# Nanobody changes at the surface of archaeal NusA

The target was the probable transcription termination protein NusA from Archaea.

Target sequence: MATATYDTEMIRTLSMFESLTDVEARDCMMKEDEAYFIVPEGKAGMAIGKGGKVVKKVQNQLGKNVKIFEYKDNLGAFVNNLVSVDIRSLDIQDTEDGKTVEINVSNDNKGQLVGRDGENIDSIRDILKRTHNVNEVTVK

Starting nanobody, numbered sequentially along the chain: EVKLVESGGGLVQPGGSLRLSCAASGSISGILGYGWYRQTPGKQRDLVADIFTGGYTNYGDSVKGRFTISRDNTKNTVYLQMNSLKPEDTAVYYCYGLNGVLDQYWGQGTQVTVSS

Modelled complex:
Amino acid sequence: MATATYDTEMIRTLSMFESLTDVEARDCMMKEDEAYFIVPEGKAGMAIGKGGKVVKKVQNQLGKNVKIFEYKDNLGAFVNNLVSVDIRSLDIQDTEDGKTVEINVSNDNKGQLVGRDGENIDSIRDILKRTHNVNEVTVK
Amino acid sequence: EVKLVESGGGLVQPGGSLRLSCAASGSISGILGYGWYRQTPGKQRDLVADIFTGGYTNYGDSVKGRFTISRDNTKNTVYLQMNSLKPEDTAVYYCYGLNGVLDQYWGQGTQVTVSS
Repeated sequence: MATATYDTEMIRTLSMFESLTDVEARDCMMKEDEAYFIVPEGKAGMAIGKGGKVVKKVQNQLGKNVKIFEYKDNLGAFVNNLVSVDIRSLDIQDTEDGKTVEINVSNDNKGQLVGRDGENIDSIRDILKRTHNVNEVTVK
Repeated sequence: EVKLVESGGGLVQPGGSLRLSCAASGSISGILGYGWYRQTPGKQRDLVADIFTGGYTNYGDSVKGRFTISRDNTKNTVYLQMNSLKPEDTAVYYCYGLNGVLDQYWGQGTQVTVSS
């Protein structure tokens, strides 16, 4: 798949998002049924808008469910933003090529974190690779 | 999960004041915003006020200038200061929270009654 094709769609998506929300997203990721936007810290409320009206416009324009996460420079804090289940512990290790993250959750929460066919954890992996150079994310 | 517990409701005379509190616990680091909706019999819930990370706030038109939402991040508590109360403010007030995947979490509600 051509990186240039993705980069062009990404540019259009980021421009549309800013036009609708007045928030300059740091990054976005398009999936078949979902779109993820990483926004500057403190800007998620503006992107969501009163009663969710602004984010609904984004969803309607894209025809996809939208997920909004605020960027954090601290990796542990950002992982906590991305994950909607209780985390028992995080283990973050530096390697020569980047970082690894191990997310420990209860057995009851593993399914939600991983998602159908691994879709949720794969999205988290893609985001963390781009934002914090995380090369491996495991769920324990 | 996220647990929201309201307090501070009650009976108050018109023109009076009341302060609602909503204590949040659980997996709250991913919560983008907290707020209050209210519901009167026979009507849908209406937004009263919300507050998001970074301090971005919204108010319903009927409460602007009279109600103030705030949060204390050290106590993980959201407040609704209600001044100049009117009989039409009588309702059940629900705390709610919203995360990044746009899941909503709701408290059980607290009754506010404004009556002479």

All structures, and all judgments of whether a change helped, hurt or preserved binding, were computed rather than measured.

## CDR1 and the CDR3 backbone

The first mutant combined Ser27 to Lys with Gly100 to Tyr, and the predicted verdict was a loss. In CDR1, Lys27 gave up serine's hydrogen bond and packing with target Asp86 for a hydrogen bond to target Asn80. In CDR3, Tyr100 kept the backbone pairing with target Ile68 and added packing against target Phe69, Glu70 and Asn81. Either change could have been responsible, and neither was kept.

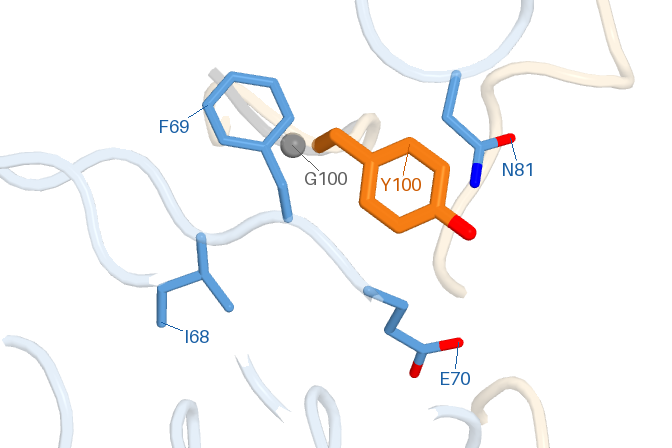
Gly100 to Tyr, with the old residue in gray, the new in orange, and target Ile68, Phe69, Glu70 and Asn81 in blue. Throughout, dashed lines are the polar contacts of just the one model drawn; the discussion ignores those that don't recur across predictions.

## CDR2 on the helix, CDR3 on the strand

According to the prediction, the Phe52 to Ser mutant bound far worse than the baseline, still the starting design. The CDR2 phenylalanine had rested on Gly45 and Ile48 of a target helix, and with serine the nanobody could not be placed reliably. A helical glycine leaves a flat patch, which a ring can cover and a small polar side chain probably cannot.

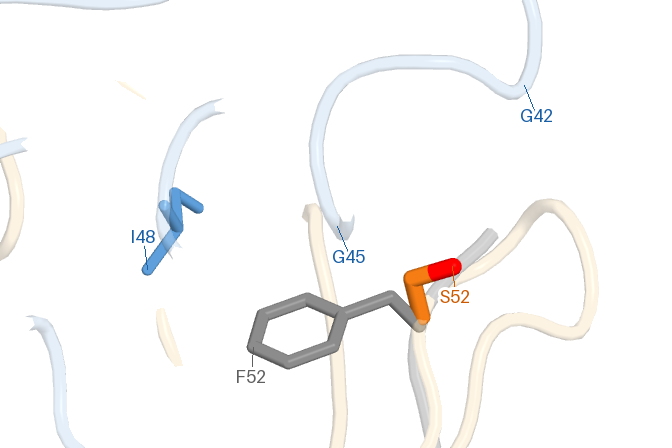
Phe52 to Ser, beside target Gly42, Gly45 and Ile48.

Phe52 to Trp together with Val101 to Ser was computed to favor binding. Tryptophan covered the same target Gly45 and Ile48, while Ser101 stayed against target Lys67 but lost valine's contact with target Phe69. Binder Ser27 also gained a hydrogen bond to the backbone of target Ser84. The broader ring may have covered the helix better, although neither change was tested alone. Both entered the baseline.

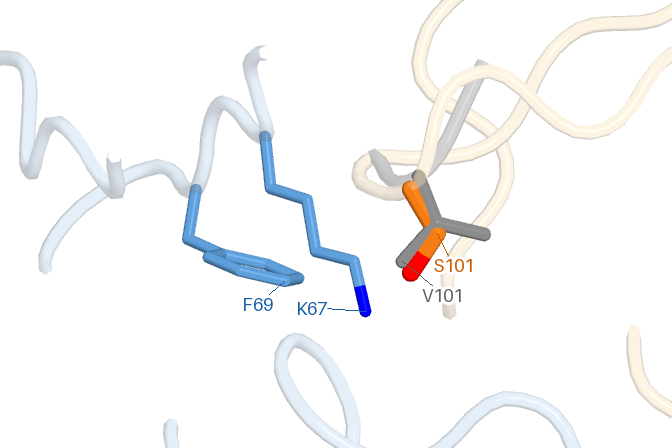
Val101 to Ser, beside target Lys67 and Phe69.

Changing Tyr56 to Phe and Asn58 to Gly made the nanobody a worse predicted binder. Phe56 still met target Gly45 but no longer Met46, and Gly58 only grazed target Lys50, against which the asparagine had packed. The salt bridge from binder Asp61 to that lysine also disappeared. Trimming both side chains apparently loosened the hold on the helix and the loop after it.

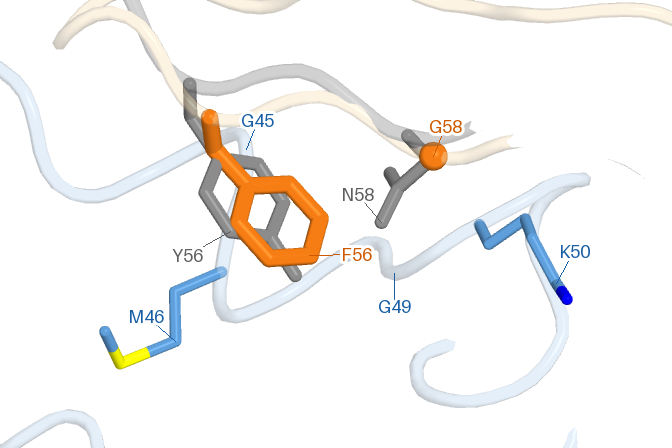
Tyr56 to Phe and Asn58 to Gly, with target Gly45, Met46, Gly49 and Lys50.

Asp50 to Glu with Ser101 to Lys amounted to a neutral change in the prediction. The longer glutamate reached the backbone of target Gly51 and formed a hydrogen bond. Lys101 packed against target Lys67, as serine had, but brought two positive charges together. These effects may have cancelled, or both may have been small. The baseline stayed as it was.

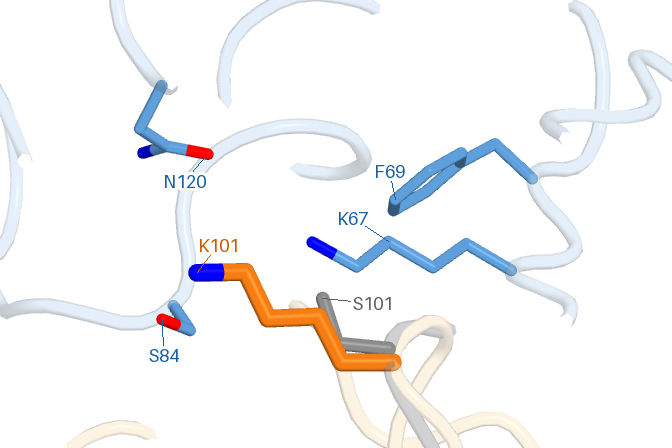
Ser101 to Lys, with target Lys67, Phe69, Ser84 and Asn120.

For Ser101 to Tyr alone, the computed verdict was a gain. Where serine had met only target Lys67, tyrosine lay against target Lys67, Phe69, Leu82 and Ser84 and hydrogen-bonded to the Leu82 backbone. The site seemed to suit a ring long enough to span nonpolar surface, with a polar tip for the exposed main chain. Tyr101 was carried forward with Trp52 as the new baseline.

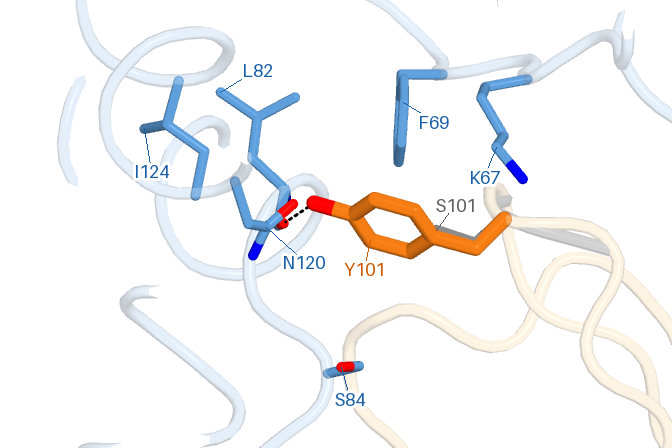
Ser101 to Tyr, among target Lys67, Phe69, Leu82 and Ser84.

The mutant carrying Trp52 to Ile and Tyr101 to Trp was predicted to bind far worse than this baseline. Ile52 retained target Gly45 but lost Ile48. Trp101 kept a hydrogen bond to the target Leu82 backbone, while trading packing on target Leu82 and Ser84 for Tyr36, Asn120 and Ile124. Given the earlier serine result, I suspected the missing ring at position 52, but the bulkier residue at 101 could also have contributed.

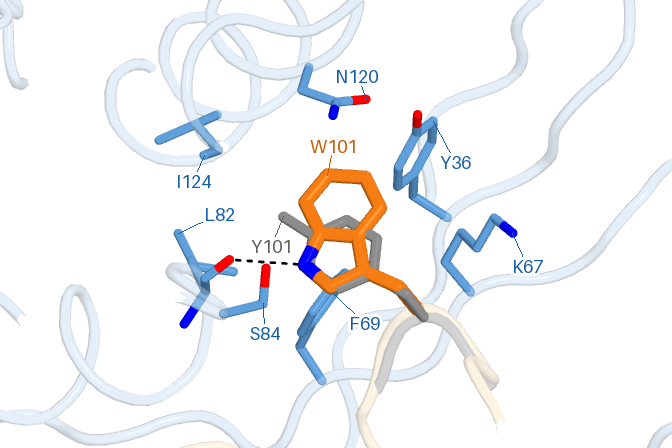
Tyr101 to Trp, among target Tyr36, Lys67, Phe69, Leu82, Asn120 and Ile124.

The modelled effect of Ser29 to Leu plus Tyr101 to Leu was unfavorable for binding. Leu29 touched target Asn80 but could not replace serine's hydrogen bond to its backbone. Leu101 held on to target Lys67 and Phe69 without reaching Leu82 or Ser84. Each leucine thus removed a hydrogen bond to the target's main chain, a plausible cost at either site.

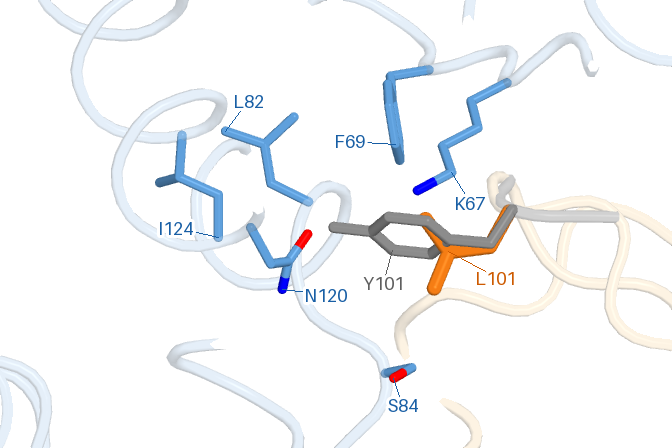
Tyr101 to Leu, among target Lys67, Phe69, Leu82 and Ser84.

## The target loops around Asp86 and Gly51

Ser27 to Tyr with Asp50 to Leu weakened predicted binding. Tyr27 lay along target Val83 through Asp86 and hydrogen-bonded to the target Asn80 backbone, but the bonds from position 27 to target Ser84 and Asp86 were gone, as was binder Ser29's bond to Asn80. Leu50 only brushed target Lys50 and Gly51. The wider packing may not have repaid the disturbed polar contacts, though the two changes were not separated.

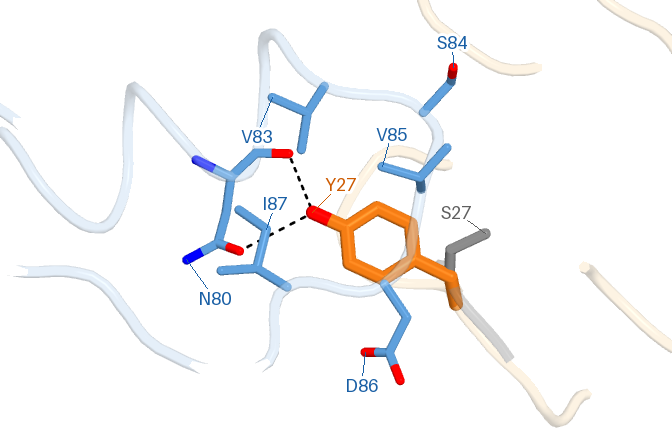
Ser27 to Tyr, with target Asn80, Val83, Ser84, Val85 and Asp86.

## Around target Ile48

Leu98 to Trp came out as a predicted setback. The indole kept leucine's contact with target Ile48 and extended to Gly52. Elsewhere, binder Tyr101 gained a hydrogen bond to target Asn120, while binder Ser29 lost its bond to target Asn80. The extra bulk may have shifted the nanobody, but the contacts did not clearly explain the result.

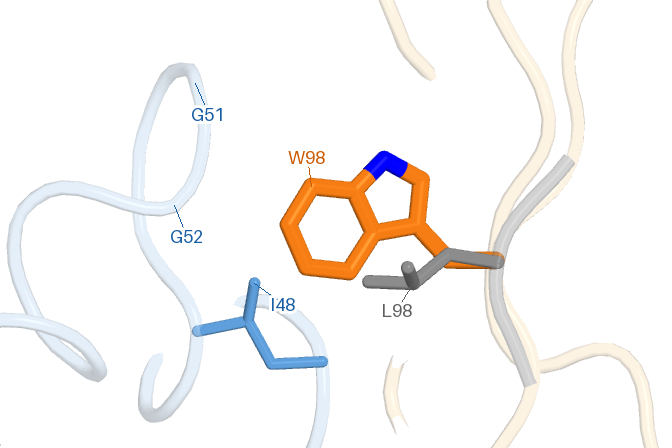
Leu98 to Trp, beside target Ile48, Gly51 and Gly52.

For Tyr56 to Leu with Leu98 to Arg, the computed verdict was a large loss. Tyr56 had covered target Gly45 and Met46, and Leu98 had met target Ile48, but the mutant gave no dependable model of the complex. Taking a ring off the helix and putting a charge beside its isoleucine were both plausible causes.

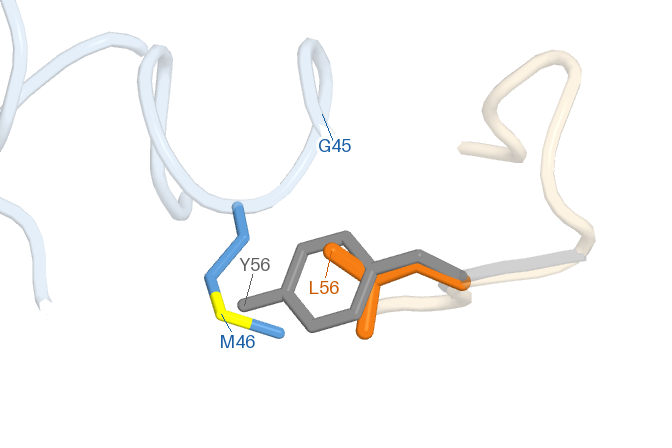
Tyr56 to Leu, laid onto the baseline's pose, with target Gly45 and Met46.

## Along the strand at target Ile68

By the prediction, the Gly100 to Arg mutant bound far worse than the baseline. The backbone pairing with target Ile68 survived, and arginine added packing on target Phe69 and a hydrogen bond to the target Asn81 backbone. Binder Ser27, however, lost its contacts with target Val85 and Asp86. Like tyrosine earlier, arginine added local contacts in a mutant that fared worse, suggesting that a large side chain here disturbed the overall fit.

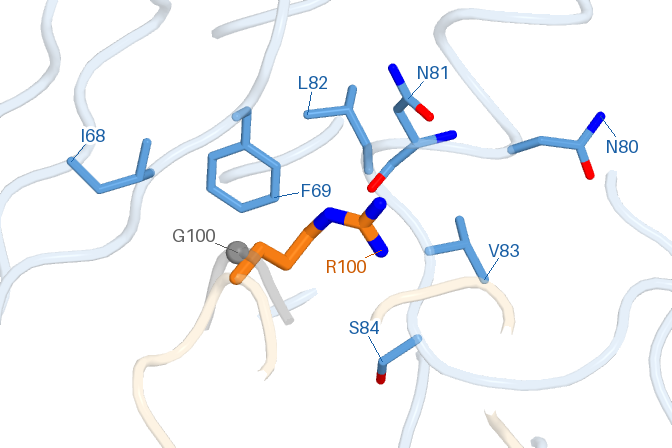
Gly100 to Arg, with target Ile68, Phe69 and Asn80 through Ser84.

Leu32 to Asn was computed to be strongly unfavorable for binding. This CDR1 leucine had sat against Ala44 of the target helix, and without it no convincing bound arrangement emerged. Asparagine is similar in size but polar, so this modest-looking contact probably depended on being hydrophobic.

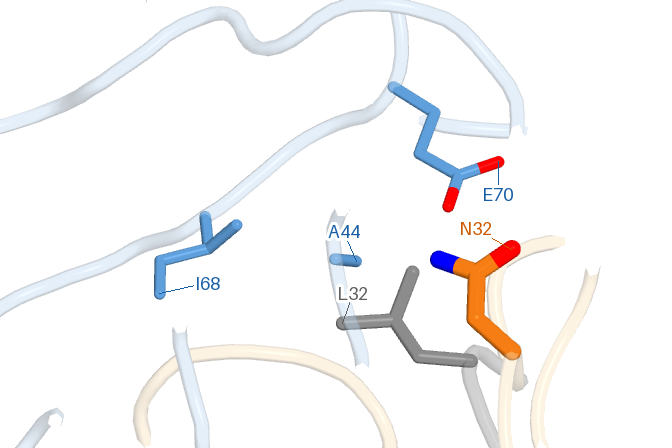
Leu32 to Asn, laid onto the baseline's pose, with target Ala44, Ile68 and Glu70.

## Near target Ser84

Changing Gly30 to Asn left predicted binding about the same. Glycine had hardly reached target Asn80 and Asn81, whereas asparagine packed against Asn81 and hydrogen-bonded to target Ser84 and the Val83 backbone. Meanwhile, binder Ser27 let go of target Asp86, and binder Tyr101 of target Ser84. It looked like an even trade, and the change was not kept.

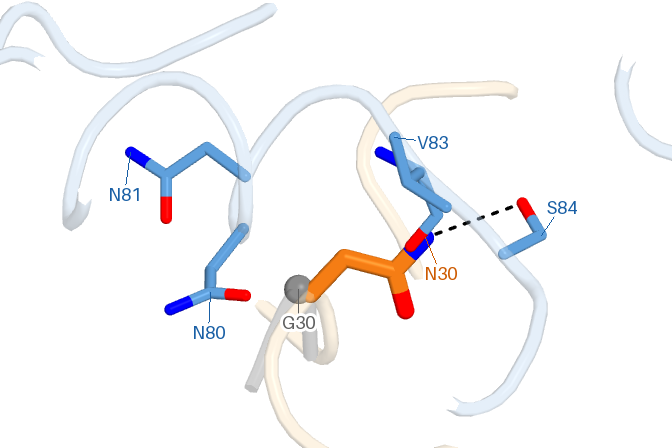
Gly30 to Asn, with target Asn80, Asn81, Val83 and Ser84.

Asn99 to Thr was a setback in the prediction. Asparagine had only skimmed target Ser84, and threonine made no consistent contact, so the interface offered little explanation. A β-branched residue may have suited the shape of CDR3 less well.

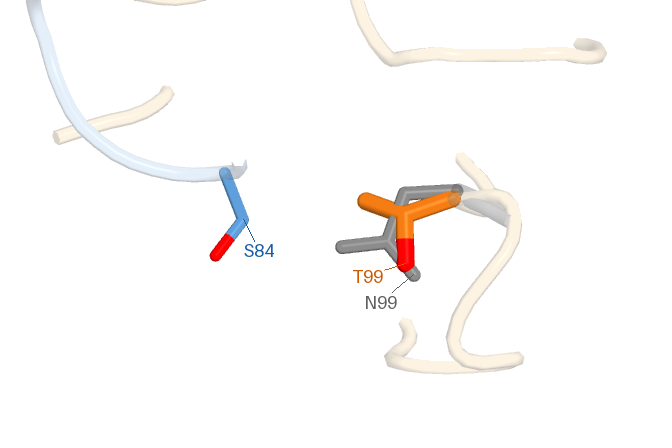
Asn99 to Thr, beside target Ser84.

## The interface as a whole

The best design overall differed from the start by Phe52 to Trp and Val101 to Tyr, the latter by way of serine. It was predicted to bind far better than the starting nanobody, with a confidently modelled interface.

Final sequence: EVKLVESGGGLVQPGGSLRLSCAASGSISGILGYGWYRQTPGKQRDLVADIWTGGYTNYGDSVKGRFTISRDNTKNTVYLQMNSLKPEDTAVYYCYGLNGYLDQYWGQGTQVTVSS

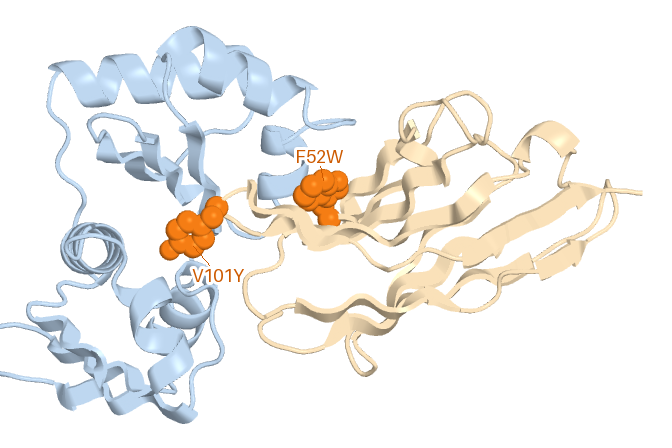
The final complex, with the target in pale blue, the nanobody in pale orange, and its changed side chains Trp52 and Tyr101 as orange spheres.

On the target helix from Ala44 to Ile48, the predictions favored an aromatic and hydrophobic cover: a ring at binder position 52, tryptophan in the best design, supported by Tyr56, Leu32 and Leu98. Along the target strand, they favored binder Gly100 pairing with the Ile68 backbone and a tyrosine at 101 reaching from target Lys67 and Phe69 to the Leu82 backbone. That tyrosine was the only gain traced to a single change. Around this core, the best design kept small polar serines at 27 and 29, Thr53 bonded to target Glu70, and Asn58 and Asp61 at target Lys50.

The predictions argued against removing the ring at binder position 52, making 32 polar, enlarging 98 or 100, or placing threonine at 99. Extra contacts alone were a poor guide, since they often came with losses elsewhere, particularly among the hydrogen bonds of CDR1.